The target is a BlaI/MecI/CopY family transcriptional regulator from Acidobacteriaceae, and the sequence used here may be just one domain of the protein. The binding site is largely helical, with nonpolar side chains flanked by charged ones, many of them lysines and arginines.

Target sequence: MAETVKLSKLEYRLMQVLWSQGASSVRAIQQALPEKRRPAYTTVQTTIFRMESKGIVERAGQAGAAYLFAPRITREKAQRALIEDLLAMFGGVSQPVMAYLVDSGKLSLADVKEAEQALQQRKKGGKA

The starting design is a 69-residue minibinder that meets this site with two helices and a short N-terminal loop.

Starting sequence: SPFTEEELEDIIVELLFEIFDVGDELAEGGKSRREYARLMRELIKLLIELIIALMQYVEARRRRNEENQ

Backbone model:
């Protein structure tokens, strides 16, 4: 019923730039991406225009001759949509797959404990 | 202290993009067997972390929903 915003990998990375640095030109967005495997300018431009037609970004002014684009969806809304897609993909299979991998010897309990420890190390803000 | 729902949302997205980056590196080709094996182990560990984080997120959301009822 409600429309779900589905972002491709590239679209999501472009949105992360916009949420972080605010309204930006296509060039500024492109240059904010990591240099390794950085998409060509025209790829970013085409993607931004498609996101505009989908209502995900909007034109928010100009800097000289360049239009600036700003997000129309919040980071929180996009994150929740992504997580719901992940949960739908994993919802029926995650526990059986984990149990199978452990039973088959492909994954040890030590591997699981190591991953739990790595996950805990990602959180620093809850202890400040 | 346990992860908040918001903290888990950020961690899950971070893990997903780390997984994408390892996947992109694996797809490049030109790697020794040792390098390939290392990247595969890293990918598996990240996937396990993601599954655990998703399970914690579902539990955190369930607790919030019960409090709001």
């Amino acid at each position: 019923m409600a429309e779900t915003v589905k972002l491709s990998k590239l679209e999501y990375r472009l949105m992360q730039v916009l949420w972080s640095q605010g309204a930006s030109s296509v060039r500024a967005i492109q240059q904010a991406l990591p240099e390794k495997r950085r998409p060509a300018y025209t790829t970013v431009q085409t993607t931004i225009f498609r996101m505009e037609s989908k209502g995900i970004v909007e034109r928010a002014g100009q800097a000289g001759a360049a239009y600036l684009f700003a997000p129309r969806i919040t980071r929180e809304k996009a994150q929740r949509a992504l997580i719901e897609d992940l949960l739908a993909m994993f919802g029926g299979v995650s526990q059986p797959v984990m149990a199978y991998l452990v039973d088959s010897g492909k994954l040890s309990l030590a591997d699981v404990k190591e991953a739990e420890q790595a996950l805990q190390q990602r959180k620093k803000g809850g202890k400040a | 202290s346990p992860f908040t729902e918001e903290e888990l949302e950020d961690i899950i997205v971070e893990l997903l993009f780390e997984i994408f980056d390892v996947g992109d590196e694996l797809a490049e080709g030109g790697k020794s067997r040792r390098e390939y094996a290392r990247l595969m182990r890293e990918l598996i560990k990240l996937l396990i972390e993601l599954i655990i984080a998703l399970m914690q997120y579902v539990e955190a959301r369930r607790r919030r929903n019960e409090e709001n009822q």

All structures and outcomes described here come from computational prediction, not from experiment. Each mutant changes the binder and is compared with the working design, the best one found up to that point.

## Mutant 1: Ile52→Leu and Met55→Ser

These two mutations in the binder's second helix are predicted to leave binding about the same. Ile52 packs against target Glu116 and Leu119, whereas leucine, branched farther from the backbone, meets Ala115 and Glu116. Met55 only grazes target Gln95, and the small, polar serine has no lasting contact, so there seems to be little to lose. Neither mutation is kept.

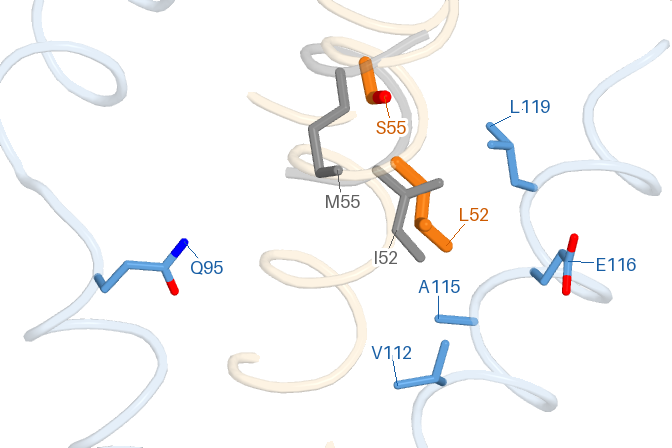
Ile52→Leu and Met55→Ser near target Gln95, Ala115, Glu116 and Leu119, with old side chains in gray, new ones in orange and target residues in blue. Only one of the repeated predictions is pictured each time, with dashes for its possible hydrogen bonds; the discussion ignores those that don't recur across predictions.

## Mutant 2: Asp24→Glu

Lengthening this acidic side chain in the first helix makes no appreciable difference to predicted binding. Glutamate keeps the salt bridge to target Lys9 but gives up the packing and backbone hydrogen bond with Arg37. Binder Glu28 also stops packing on that arginine, while binder Phe17 gains contact with target Lys9. Asp24 stays.

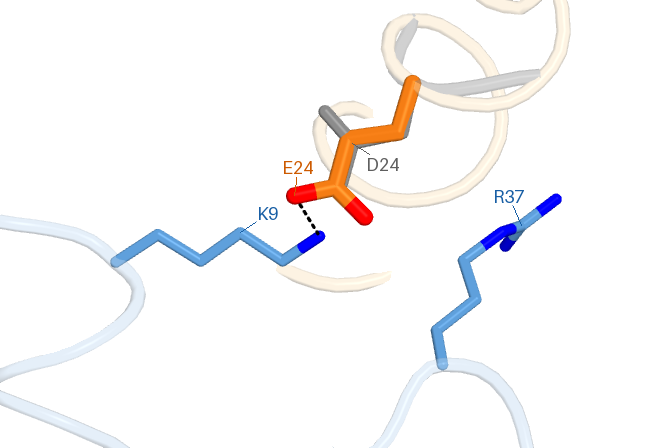
Asp24→Glu beside target Lys9 and Arg37.

## Mutant 3: Phe20→Trp and Ile52→Val

Together, these mutations are predicted to strengthen binding, and the mutant becomes the working design. Tryptophan, in the first helix, packs on target Lys9 as phenylalanine did, and its larger ring may cover more of the lysine's hydrocarbon chain. The shorter valine keeps target Leu119 and lets go of Glu116.

Elsewhere, binder Leu16 and Ile48 lose their packing on target Leu86 and Ala115, respectively, and binder Asp24 loses its backbone hydrogen bond to target Arg37. The contacts do not account for the gain, and neither mutation can be credited alone.

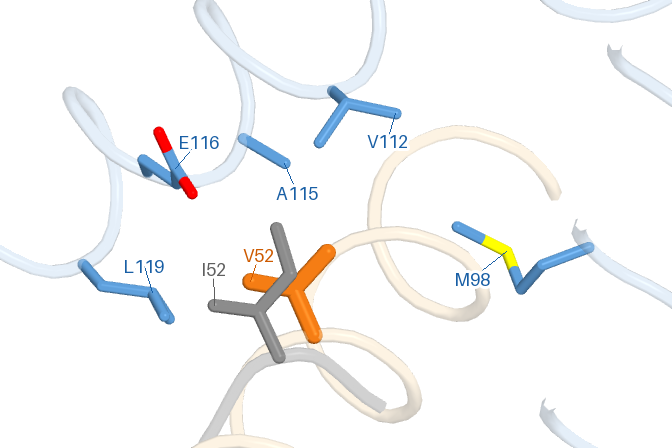
Ile52→Val among target Ala115, Glu116 and Leu119.

## Mutant 4: Asp21→Glu and Ile51→Leu

Predicted binding holds steady with this pair. The longer acid at position 21 trades a salt bridge with target Arg13 for one with Arg37. In the second helix, leucine rests on target Met98 just as isoleucine does. Both appear to be like-for-like exchanges, and the working design is unchanged.

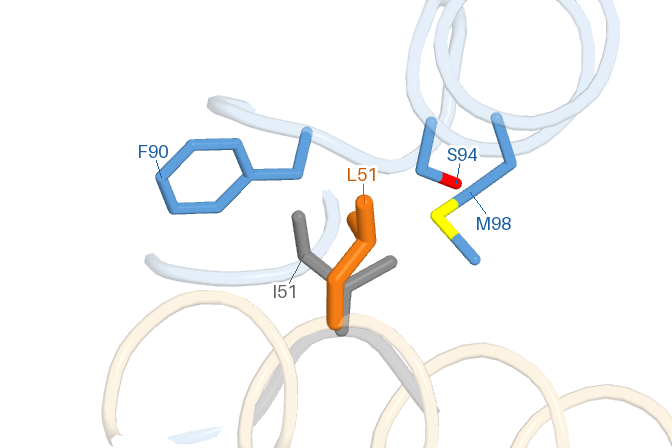
Ile51→Leu near target Phe90, Ser94 and Met98.

## Mutant 5: Glu14→Trp

Placing tryptophan at this first-helix position is predicted to have little effect on binding. The salt bridge from Glu14 to target Arg122 disappears, and the ring merely brushes Arg122 and Gly126. Binder Phe17 also loses its packing on target Arg13. In the starting design, binder Glu18 and Glu49 pair with Arg122 as well, which may make any one acid dispensable. Glu14 is retained.

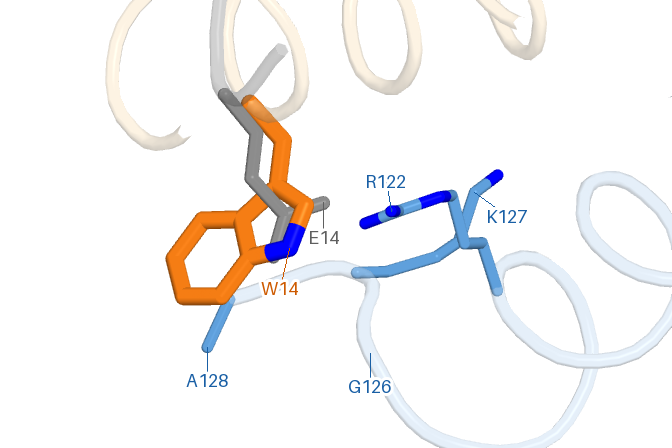
Glu14→Trp beside target Arg122 and Gly126.

## Mutant 6: Phe3→Met and Glu7→Gln

This mutant is expected to bind about as well as the working design. In the N-terminal loop, methionine keeps phenylalanine's packing on target Leu119 and Lys123 but misses Gln120. Glutamine, at the start of the first helix, still lies against Lys123, although without a charge it cannot form the salt bridge. The surviving packing may be enough here. Neither change is carried forward.

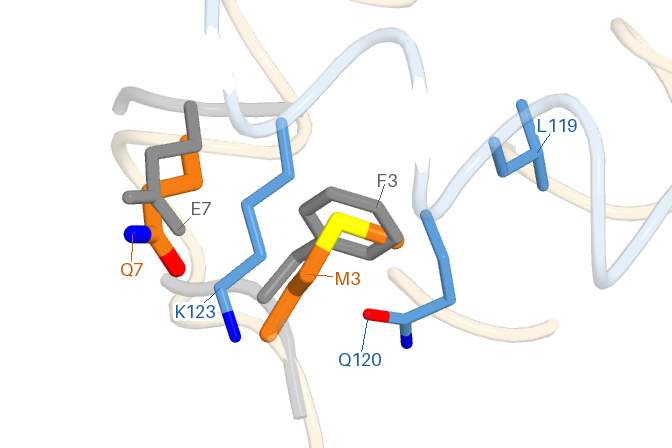
Phe3→Met and Glu7→Gln against target Leu119, Gln120 and Lys123.

## Mutant 7: Asp10→Pro

Proline early in the first helix is predicted to strengthen binding, and it joins the working design. Asp10 forms a hydrogen bond with target Gln79, which proline hardly reaches. The gains lie elsewhere: binder Ile11 packs on target Lys123, binder Leu16 returns to target Leu86, and binder Glu28 forms a salt bridge with target Lys36.

Proline restricts the backbone and cannot donate a helical hydrogen bond, so it may slightly reshape the helix and seat neighboring side chains better. Removing the aspartate's charge could also contribute.

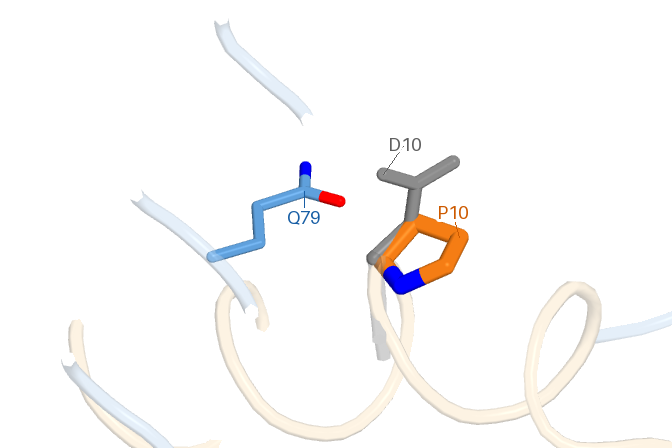
Asp10→Pro next to target Gln79.

## Mutant 8: Asp21→Glu and Leu54→Ile

The prediction for this pair is essentially unchanged binding. Leu54, in the second helix, packs on target Leu86, Leu87 and Phe90, but isoleucine reaches only Phe90. Binder Leu16 and Phe17 also lose target Leu86 and Arg13, respectively. Meanwhile, Glu21 bridges to target Arg37 as well as Arg13, and binder Glu25 pairs with target Lys36 and Arg37. New charge pairs may offset the lost packing, though the effects cannot be separated. Both mutations are dropped.

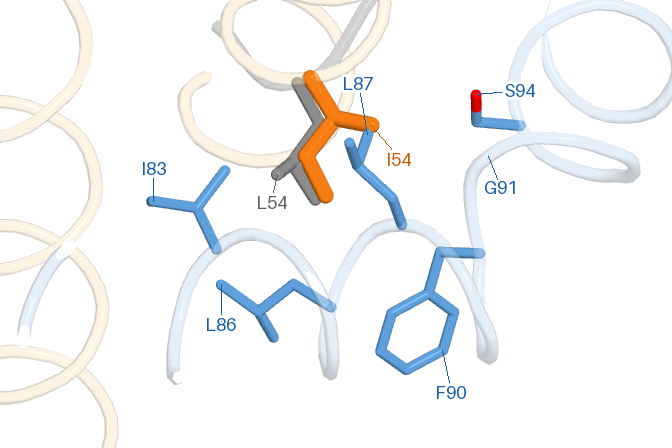
Leu54→Ile facing target Leu86, Leu87 and Phe90.

## Mutant 9: Val13→Thr

This first-helix mutation is predicted neither to strengthen nor to weaken binding noticeably. Threonine has nearly the shape of valine, with a hydroxyl in place of one methyl group. It keeps the packing on target Gln79 and Leu82 and loses Tyr12, suggesting that a small branched residue can be somewhat polar here. Val13 remains.

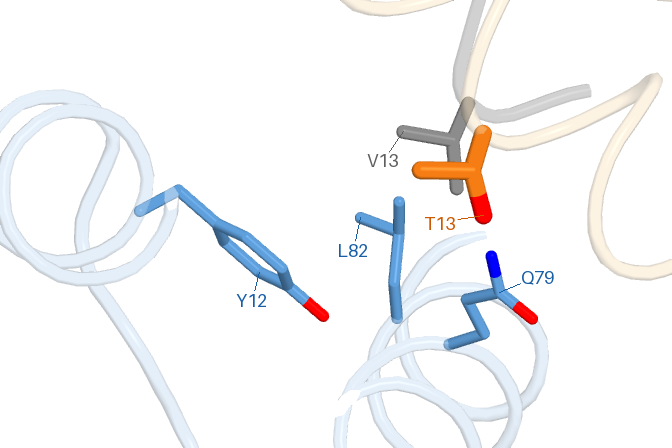
Val13→Thr among target Tyr12, Gln79 and Leu82.

## Mutant 10: Ile44→Arg and Met55→Phe

Binding is predicted to strengthen with these two second-helix mutations, and both enter the working design. Ile44 has no stable contact with the target, whereas the long, positive arginine forms a salt bridge with target Asp111. Met55 by now packs on target Met98, and the broad ring of phenylalanine covers both Met98 and Gln95. Binder Ile48 also gains packing on target Asp111. Each mutation extends the interface in a chemically suitable way, so either or both could be responsible.

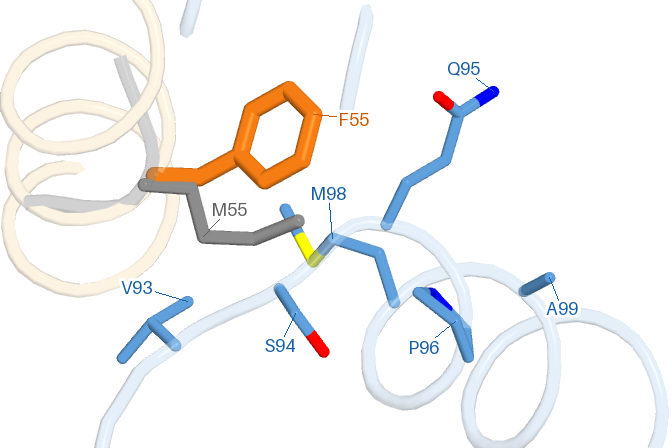
Met55→Phe near target Ser94, Gln95 and Met98.

## Mutant 11: Asp24→Glu and Glu25→Asp

Swapping these neighboring acids leaves predicted binding much as it was. Glu24 keeps the salt bridge to target Lys9 and the packing on Arg37, and adds a salt bridge and backbone hydrogen bond with that arginine. Asp25 pairs with both target Lys36 and Arg37, where Glu25 pairs only with Lys36. Extra salt bridges may be worth little on a loop where water competes for the charges. The swap is not adopted.

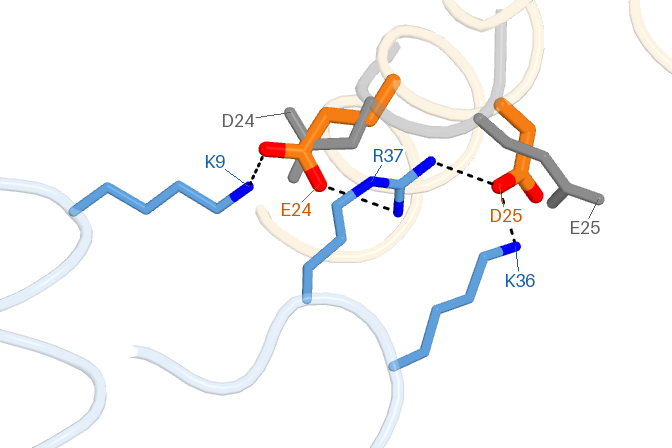
Asp24→Glu and Glu25→Asp beside target Lys9, Lys36 and Arg37.

## Mutant 12: Ile48→Val

Shortening this second-helix side chain has no clear effect on predicted binding. Isoleucine packs on target Leu107 and Asp111, while valine keeps only Leu107. The contact with the nonpolar leucine is plausibly the more useful one, and valine is long enough to make it. The working design keeps Ile48.

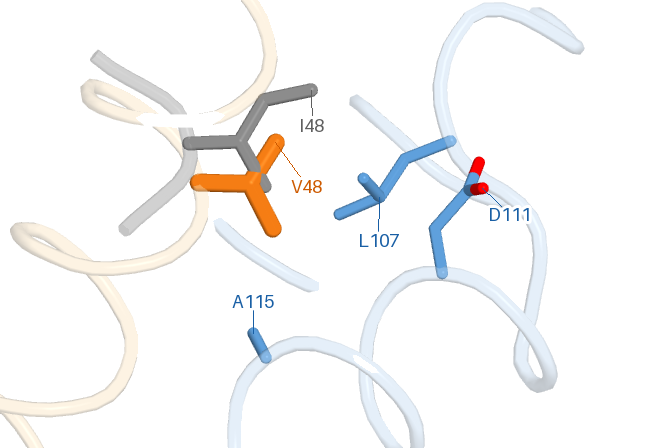
Ile48→Val near target Leu107, Asp111 and Ala115.

## Mutant 13: Phe3→Trp, Phe17→Met and Glu25→Asp

The three mutations are jointly predicted to strengthen binding, and all are carried forward. Tryptophan presents a larger ring to the same target residues as Phe3: Leu119, Gln120 and Lys123. In the first helix, flexible methionine keeps the packing of Phe17 on target Tyr12 and Gln16 but not on Arg13. Asp25 adds a salt bridge with target Arg37 to the one with Lys36.

Asp25 made the same pairings in mutant 11 without a predicted gain, which hints that position 3 or 17 matters more. None of the three is tested alone, however.

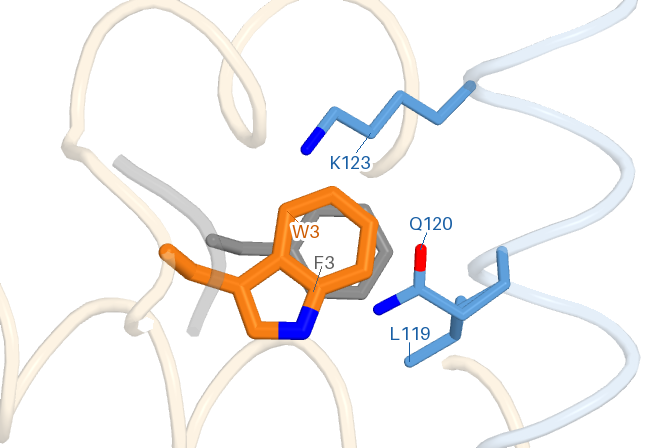
Phe3→Trp against target Leu119, Gln120 and Lys123.

## Mutant 14: Asp24→Glu and Lys31→Tyr

No real change in binding is predicted for this combination. Glu24 reproduces the interactions of aspartate with target Lys9 and Arg37. Position 31, in the loop between the binder's helices, makes no persistent target contact as either lysine or tyrosine. Binder Met17 shifts from target Gln16 to Arg13, and binder Leu50 picks up target Leu86, without evident benefit. Both mutations are set aside.

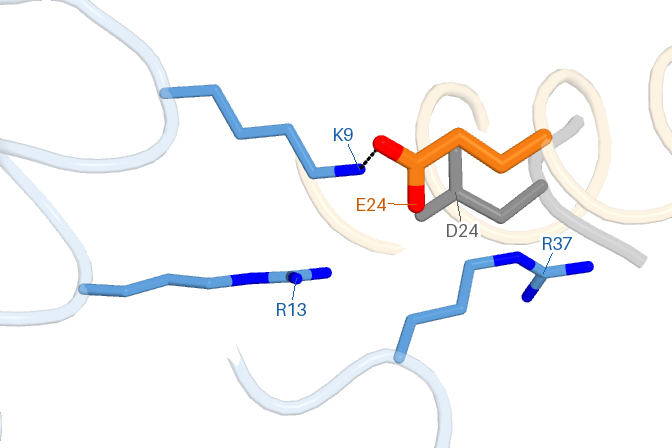
Asp24→Glu with target Lys9, Arg13 and Arg37.

## Mutant 15: Tyr57→Val

Valine at this second-helix position is predicted to weaken binding, so Tyr57 stays. The tyrosine ring packs on target Ile83 and Leu87, and the much shorter valine scarcely reaches either. Losses spread to the first helix, where binder Glu9, Val13 and Leu16 stop packing on target Arg80, Leu82 and Leu86, respectively. Binder Trp20 gains contact with target Tyr12, apparently too little to compensate. The large ring probably both covers this hydrophobic patch and helps hold the binder against the target helix that carries it.

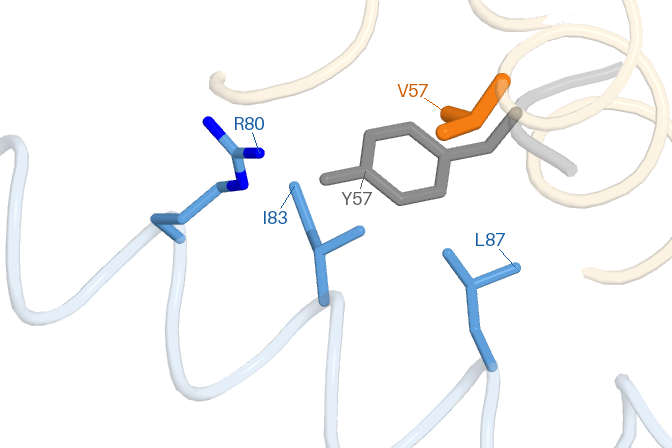
Tyr57→Val facing target Arg80, Ile83 and Leu87.

## Mutant 16: Ile48→Val

Repeated on the updated working design, this mutation again leaves predicted binding about level. As in mutant 12, valine holds on to target Leu107 and loses Asp111. The agreement supports the idea that either branched nonpolar residue suits this position. Isoleucine is retained.

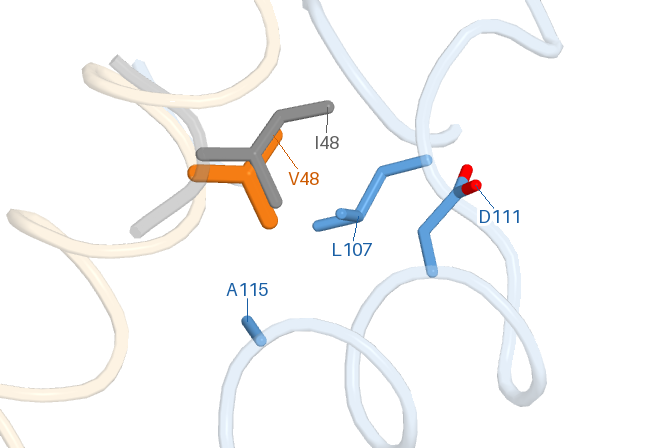
Ile48→Val beside target Leu107 and Asp111.

## Mutant 17: Lys31→Tyr

On its own, this loop mutation is predicted to be neutral for binding. Lysine has no steady partner on the target, and tyrosine only skims target Arg37. As mutant 14 also suggests, the position seems too peripheral for an aromatic ring to help. Lys31 stays.

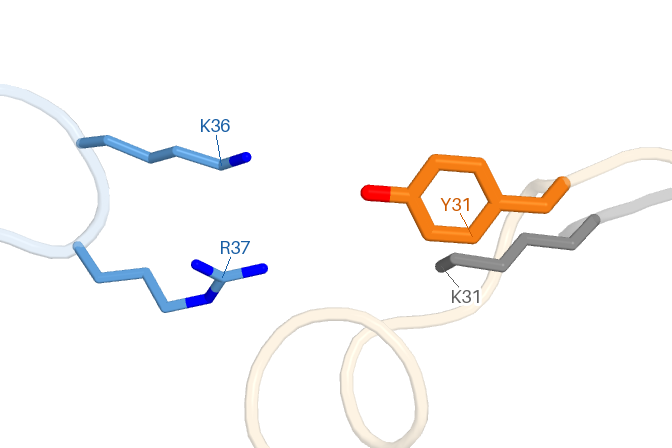
Lys31→Tyr near target Lys36 and Arg37.

## Mutant 18: Glu49→Gln

Removing this charge from the second helix leaves binding comparable in the prediction. Glutamine preserves the packing on target Ala115 and Ala118 and replaces the salt bridge to Arg122 with a hydrogen bond. Binder Asp24 loses its backbone hydrogen bond to target Arg37. A polar group of the same reach appears sufficient, perhaps because other binder acids also meet Arg122. The mutation is not kept.

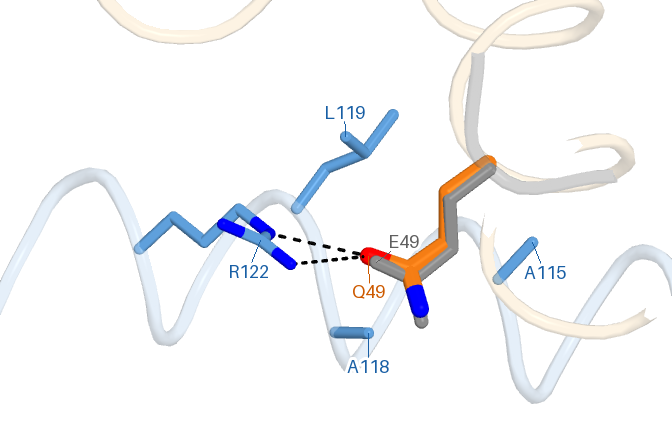
Glu49→Gln among target Ala115, Ala118 and Arg122.

## The final design

The best design overall is mutant 13. It is predicted to bind far more strongly than the starting design, and its interface is modelled with confidence. It carries Phe3→Trp, Asp10→Pro, Phe17→Met, Phe20→Trp, Glu25→Asp, Ile44→Arg, Ile52→Val and Met55→Phe.

Final sequence: SPWTEEELEPIIVELLMEIWDVGDDLAEGGKSRREYARLMRELRKLLIELIVALFQYVEARRRRNEENQ

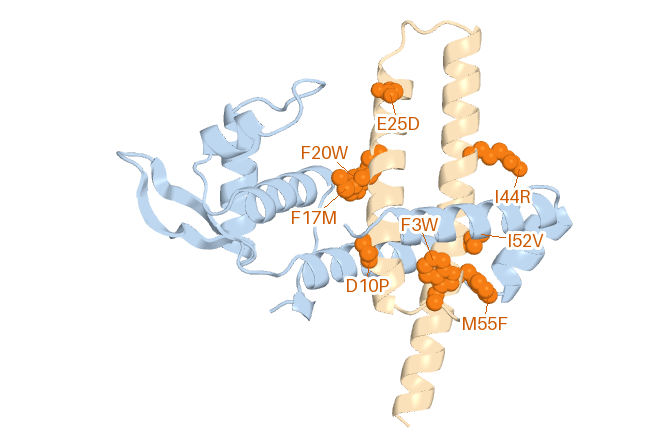
The final complex, with the target in pale blue, the binder in pale orange and the side chains that differ from the start as orange spheres.

## What the target wants from a binder

The predictions favor broad nonpolar coverage of the target's helices. Binder Tyr57 and Leu54, supported by Ile12 and Leu16, cover the patch formed by target Ile83, Leu86, Leu87 and Phe90, and position 57 appears to need a large side chain. Aliphatic residues at binder positions 48, 51 and 52 meet target Leu107, Met98 and Leu119, respectively, and tolerate modest changes in shape. Large rings feature in the favored combinations, with binder Trp3 on target Leu119 and Lys123, Trp20 on target Lys9, and Phe55 on target Gln95 and Met98. Only Pro10 is predicted to strengthen binding as a lone mutation, seemingly by an indirect route.

Around this packing, the favored design complements the target's charges. Binder acids at 21, 24, 25 and 28 face target Lys9, Arg13, Lys36 and Arg37, and those at 14, 18 and 49 surround target Arg122. Binder Arg44 and Arg61 pair with target Asp111 and Glu84.

The predictions offer little reason to fine-tune acid length, add salt bridges to residues that already have partners, or place rings where they hardly reach the target, as at binder positions 14 and 31. The clearest change to avoid is shrinking binder Tyr57 to a side chain that leaves target Ile83 and Leu87 uncovered.